Changing a minibinder against DUF724 domain-containing protein 3-like

A tryptophan on a beta strand marks this site on DUF724 domain-containing protein 3-like from Mercurialis annua. Tyrosines, nonpolar side chains and several acidic residues share the surface, which a 68-residue minibinder meets with two helices and a short leading loop. Every structure and outcome here is a computed prediction, untested in the laboratory.

Target sequence: MKFKAGDKVEVCCKQNGYVGSYYEATVVEPLDQDHSYSVRYKYSVEENTSLTEIVPADEVRPPPPPAPGMSPKISGFLRYKAVDAFDGVGWWVGQITRKKGSSQYDVYLTTIGLELTLQSSQLRPHLDWDHNESKWDSRVYR

Starting binder: RSSRRIFAMVIRSIRRLYSHEMKKVLEEDEEDGGDSERQEERLEELMEKMEEVIREIRKAFEEEEEEQ

The two are predicted to dock like this:
Amino acid sequence: MKFKAGDKVEVCCKQNGYVGSYYEATVVEPLDQDHSYSVRYKYSVEENTSLTEIVPADEVRPPPPPAPGMSPKISGFLRYKAVDAFDGVGWWVGQITRKKGSSQYDVYLTTIGLELTLQSSQLRPHLDWDHNESKWDSRVYR
Amino acid sequence: RSSRRIFAMVIRSIRRLYSHEMKKVLEEDEEDGGDSERQEERLEELMEKMEEVIREIRKAFEEEEEEQ
Repeated sequence: MKFKAGDKVEVCCKQNGYVGSYYEATVVEPLDQDHSYSVRYKYSVEENTSLTEIVPADEVRPPPPPAPGMSPKISGFLRYKAVDAFDGVGWWVGQITRKKGSSQYDVYLTTIGLELTLQSSQLRPHLDWDHNESKWDSRVYR
Repeated sequence: RSSRRIFAMVIRSIRRLYSHEMKKVLEEDEEDGGDSERQEERLEELMEKMEEVIREIRKAFEEEEEEQ
């Protein structure tokens, strides 16, 4: 899939097989015949600082759509195989281990080995992007 | 070989997430009247785990740069 200037994307570092977190960005321009992209991150480690970086095309994906399919009997985020947790800058893959209230969940962040209690407003369903077929994996429910 | 900006974002996020958990440990012990030895052990465990995770991620970034 090819992106153009102004496209909203997410960046995930893939170096040495590491898959940690997803960072929202906007494409500044395609480079090297779409083998890489200059991107500007939406959020930064420093307030009011816009960060840009040239990233390989295989680290760039489109923004995830809403979760596909019909709602299962399980309500809330427990219905998903995996979630992403937002930390103010990026989204981290995790699994819901327990629902603690109407809007609170215990979430195990698998790539960094930390369990946190988070609000539902900090969560989204985790969807995987297939770079080769340019498709979202629709198998998102438990 | 230039430092990846996404690497700095990853590291800072990990430090923020672990710091939030350490703050909860401190608040819980205040409510329980404070067992400073238990609190210290729990904080040390979190700190050591955080540093180990950061160390593994840093190695992954450095090894990838050497292969290129």

The binder's first helix crosses target W92, running from target E53 toward L114 and L116. Each mutant is made from and compared with the template, the best design so far, which is initially the starting binder. Changes are always in the binder.

Q: What do Y18M and E21F, both in the first helix, do?

A: Computed binding goes down. Binder Y18 hydrogen-bonds to the backbone of target I112 and rests against L114, while methionine keeps neither contact. Binder F21 adds a contact with target E115, apparently too little to compensate.

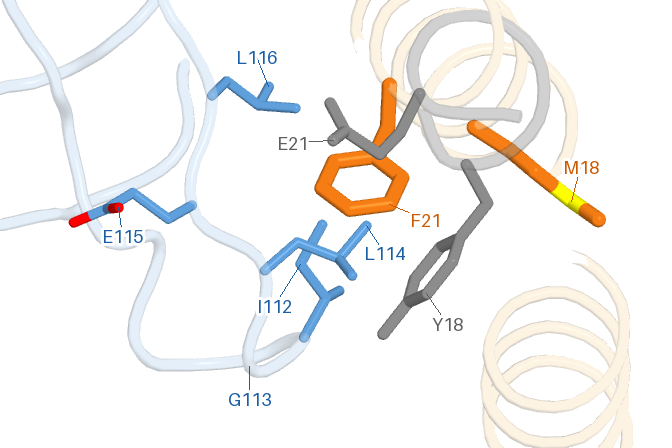
E21F and Y18M beside target I112, L114, E115 and L116, with old side chains gray, new ones orange and target residues blue. Here and below, any dashes link polar atoms that lie close in one sampled model; the discussion ignores those that don't recur across predictions.

Q: How does R5W fare together with Y18I?

A: The mutant ranks lower. Tryptophan still lies against target L51 and E53, and isoleucine against L114, but the hydrogen bonds to the target backbone at T52 and I112 disappear. Packing alone seems a poor substitute.

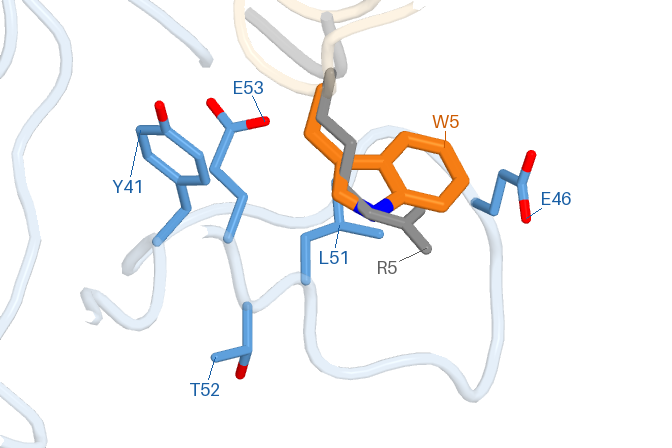
R5W near target L51, T52 and E53.

Q: What follows from L17A and Y18A?

A: Predicted binding falls sharply. Binder L17 lies against target D87 and W92, and binder Y18 reaches target I112 and L114. The alanines only graze this surface, probably leaving its nonpolar parts uncovered.

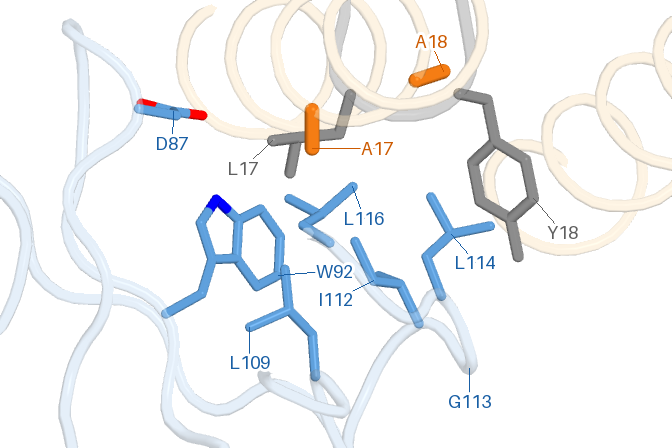
L17A and Y18A with target D87, W92, I112 and L114.

Q: What about R4Y and R5Y, where the leading loop enters the first helix?

A: The ranking is about the same. Binder position 4 gives up salt bridges to target E53 and E59. Binder Y5 lacks arginine's hydrogen bond to target T52 but spreads over Y41, L51, T52 and E53, which may offset the losses.

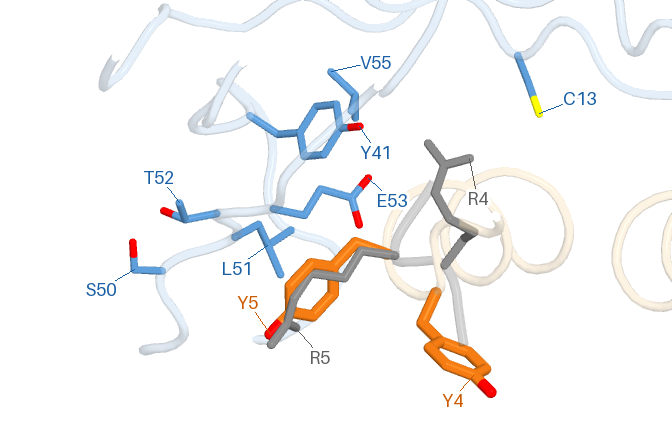
R5Y and R4Y near target Y41, L51, T52 and E53.

Q: How does Y18M do alongside L46P in the second helix?

A: This is a far poorer predicted binder. Methionine touches target L114 but loses the bond to I112. Binder L46 hardly meets the target, so any cost of proline probably comes from disturbing the helix.

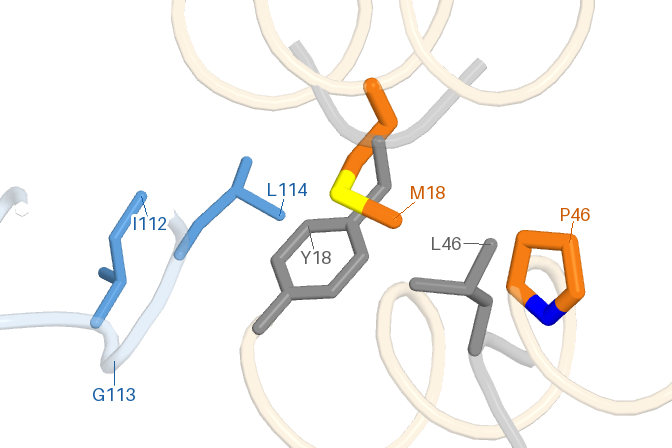
Y18M and L46P with target I112, G113 and L114.

Q: What happens with the lysine changes Y18K and E63K?

A: The mutant is predicted to bind worse. Binder K18 finds no lasting partner, plausibly because a charge suits target I112 and L114 poorly. In the second helix, position 63 also loses its hydrogen bond to target N16.

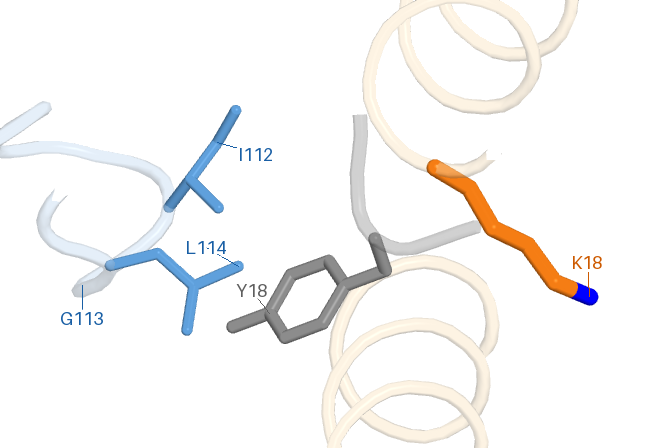
Y18K beside target I112, G113 and L114.

Q: Where do R4Q and K24Q leave the design?

A: It ranks lower. Binder K24 only brushes target T117, so the likelier cost lies around position 4. The salt bridges to target E53 and E59 vanish, as does the bond from the backbone of binder I6 to target E53.

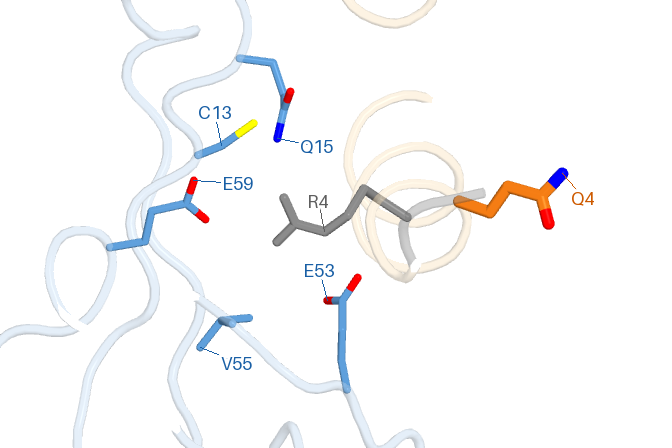
R4Q near target Q15, E53 and E59.

Q: What does Y18K do when paired with K49R?

A: Computed binding drops steeply. Binder R49 reaches target L114 from the second helix, but K18 again lacks tyrosine's contacts. Binder I14 and E21 also leave target I112 and L114 respectively, suggesting that the patch loosens.

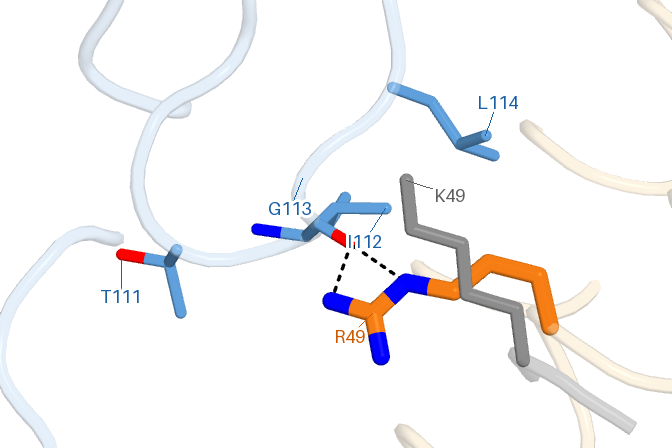
K49R near target I112, G113 and L114.

Q: What is the effect of K24Q with I57V?

A: Computed binding goes up, and both changes enter the template. Neither new residue holds a steady contact, and position 57 loses its packing against the target's own Y18, so their contacts do not explain the gain. Binder M9, L17 and H20 newly meet target V89, L109 and L116 respectively, perhaps because the first helix settles differently.

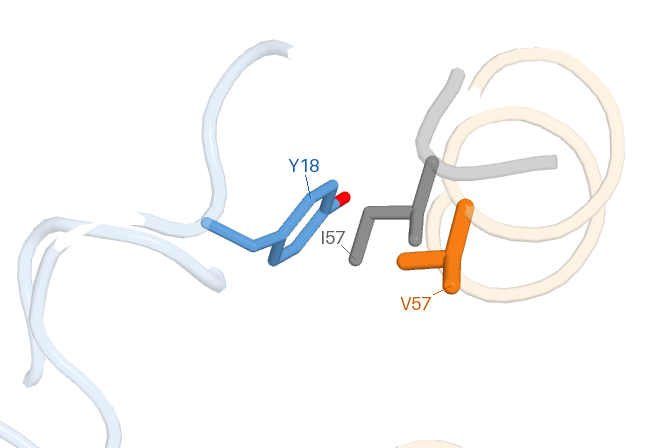
I57V beside target Y18.

Q: How does this template respond to R4Q and F61L?

A: The mutant ranks far lower. Binder Q4 bonds to target E53 through its backbone but cannot form salt bridges. In the second helix, leucine loses the phenyl ring's contacts with target C13 and Q15. Either loss could contribute.

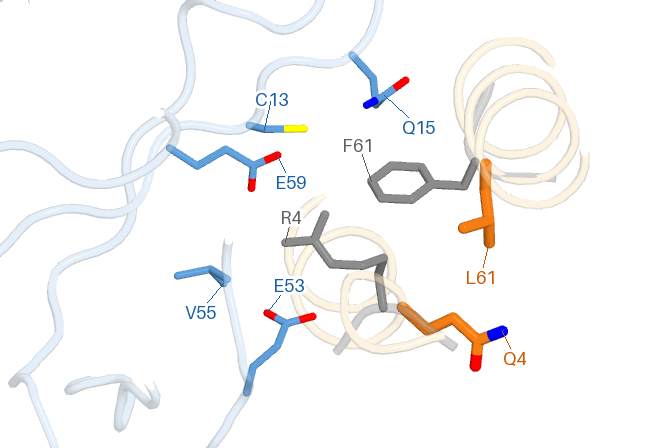
R4Q and F61L with target C13, Q15, E53 and E59.

Q: What comes of S3H with Y18M?

A: The result is a poorer predicted binder. Loop position 3 has no lasting target contact before or after. Binder M18 keeps target L114 but lacks the hydroxyl that bonds to I112, making it the likelier cause.

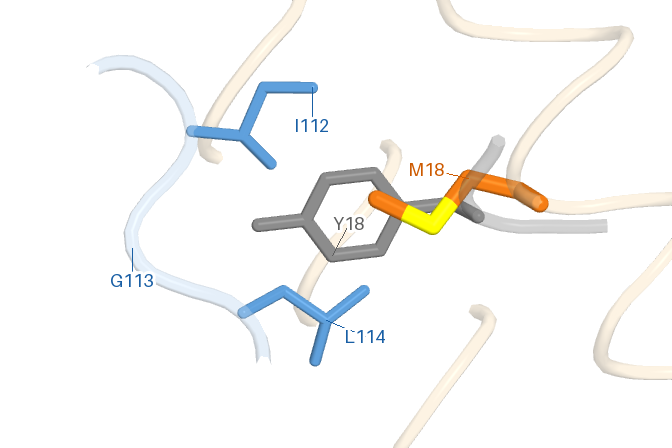
Y18M beside target I112, G113 and L114.

Q: What do R4T and S13K do?

A: The mutant is predicted to bind much worse. Binder S13 sits against target W92 and hydrogen-bonds to Y23 and D87. Lysine trades those bonds for a salt bridge to D87 and may crowd the spot, while threonine loses the salt bridges at position 4.

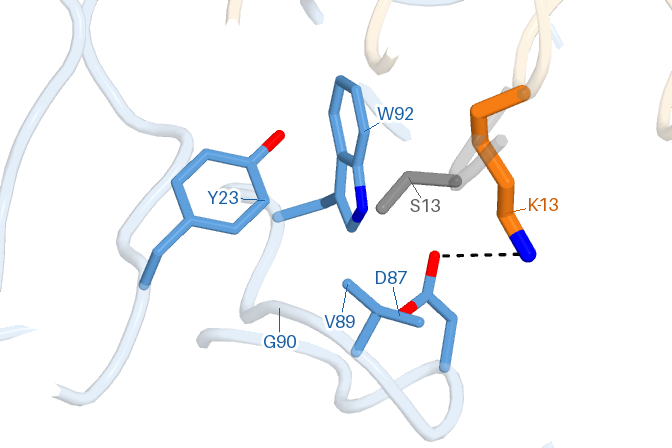
S13K among target Y23, D87 and W92.

Q: How do M9Q and R12Y, a helical turn apart, fare?

A: Computed binding holds about level. Binder position 9 exchanges packing against target Y23, Y41 and V89 for hydrogen bonds to the backbone of Y43 and V45, seemingly an even trade. Binder Y12 touches target V45 as arginine does.

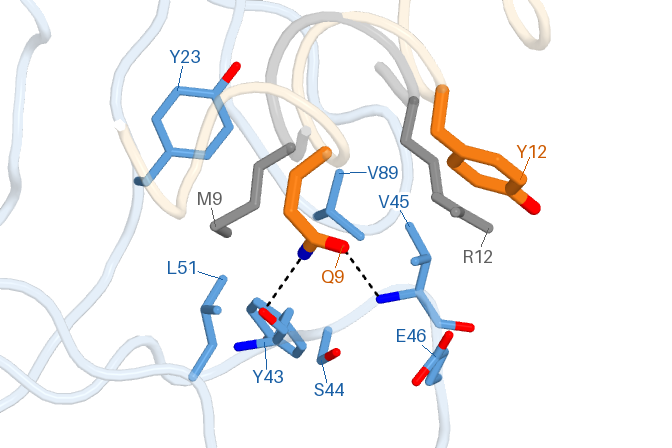
M9Q and R12Y near target Y23, Y43, V45 and V89.

Q: What if R4Q comes with E21R?

A: The rank hardly moves. The salt bridges at position 4 are lost, while binder R21 keeps glutamate's contacts with target L114 and L116. Binder R5 gains a bond to the backbone of target S50, and binder Q24 meets target T117, possibly compensating.

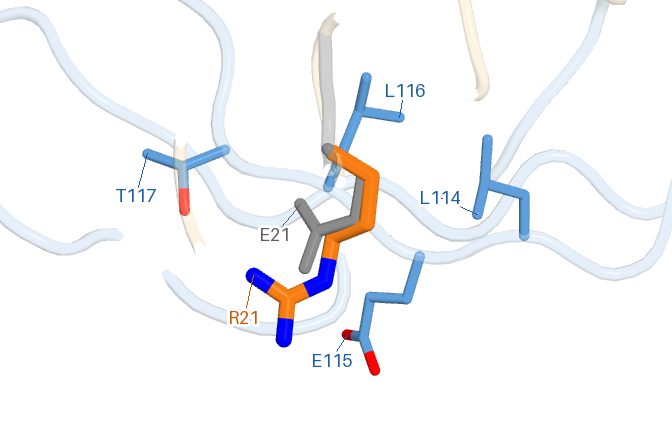
E21R beside target L114, L116 and T117.

Q: What is the outcome of L17E with Y18V?

A: The mutant ranks far lower. No reliable bound arrangement emerges, so its contacts are unknown. Binder L17 ordinarily lies among target W92, L109, I112 and D87, where glutamate would bury a charge beside another acid, and valine cannot supply tyrosine's hydrogen bond.

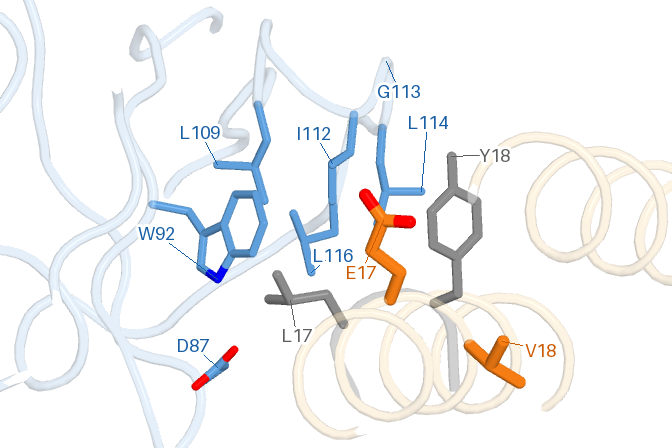
L17E and Y18V, overlaid on the template's pose, with target D87, W92, L109 and I112.

Q: What about E56D and E64Y in the second helix?

A: Predicted binding is essentially unchanged. Binder position 56 has no steady partner either way, and Y64 rests against target Q15 as glutamate does. This edge of the interface appears tolerant.

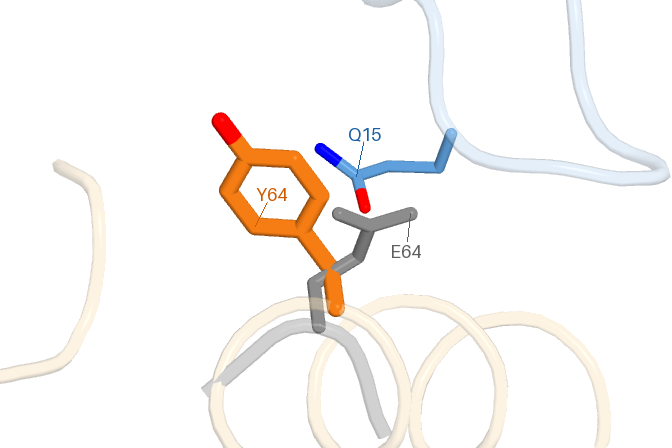
E64Y beside target Q15.

Q: How does R4W do with H20L?

A: Computed binding goes down. Tryptophan only skims target E53, with no charge to pair with it or E59, and binder I6 loses its backbone bond to E53. Binder L20 also retains little of histidine's contact with target L116.

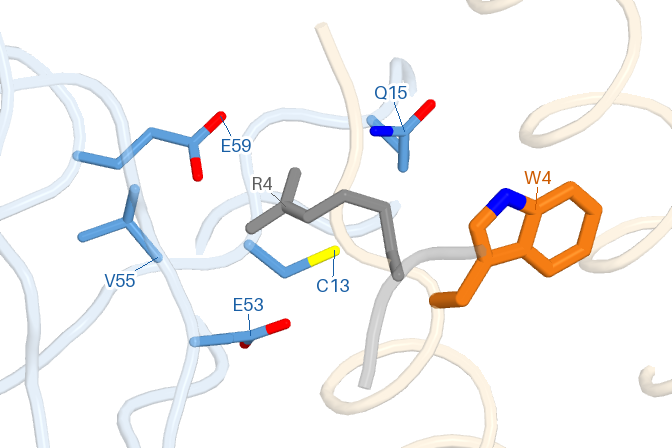
R4W near target E53, V55 and E59.

Q: What happens when R4Y accompanies M9R?

A: The mutant is predicted to bind worse. Position 4 again loses its salt bridges. Binder R9 keeps target Y23 and Y41 and bonds to the backbone of Y43, but leaves L51 and V89, and its charge may be costly in this largely nonpolar spot.

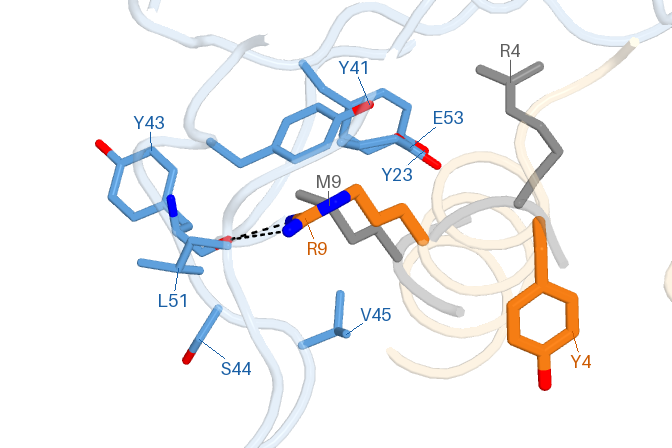
M9R and R4Y with target Y23, Y41, Y43 and E53.

Q: What does E21R do in the company of A8N?

A: This is a better predicted binder, and both changes are kept. Binder N8 just grazes target V45, where alanine has no steady contact. Binder R21 stays on target L114 and L116, and binder Q24 gains contact with target T117. Arginine's longer chain may suit those leucines, and its charge the nearby target E115, but neither change is tested alone.

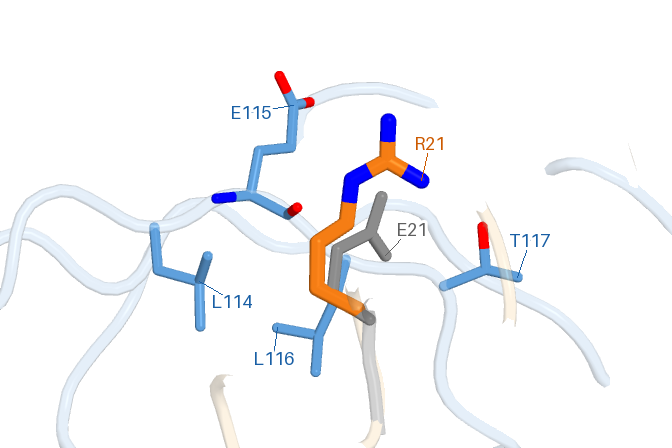
E21R with target L114, E115, L116 and T117.

The best design overall carries A8N, E21R, K24Q and I57V. It ranks higher than the starting binder, and its interface is predicted with confidence.

Final binder: RSSRRIFNMVIRSIRRLYSHRMKQVLEEDEEDGGDSERQEERLEELMEKMEEVIREVRKAFEEEEEEQ

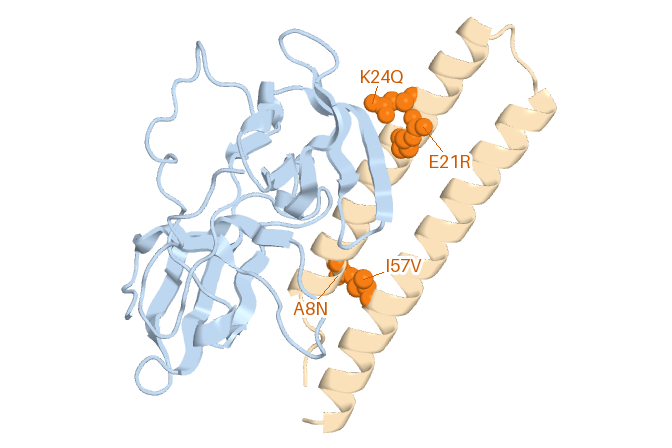
The final complex, with the target pale blue, the binder pale orange and the side chains of A8N, E21R, K24Q and I57V as orange spheres.

Because changes come in pairs, preferences at single positions are inferences. The predictions most consistently favor tyrosine at binder position 18, which packs against target L114 while bonding to the backbone of I112. Every mutant replacing it ranks lower. They also favor a nonpolar leucine at 17 and a small hydrogen-bonding serine at 13, both over target W92. Arginine at 4 suits target E53 and E59, although some mutants hold level without it. Binder I6, V10 and I14, never varied, add nonpolar packing, and aromatic F61 covers target C13.

Binder positions 5, 9, 12 and 64 accept some alternatives that preserve contact, and the predicted gains come from changes around the rim, at 8, 21, 24 and 57. The predictions favor keeping the central contacts intact while avoiding small or charged residues at 17 and 18, lysine at 13 and proline within the second helix.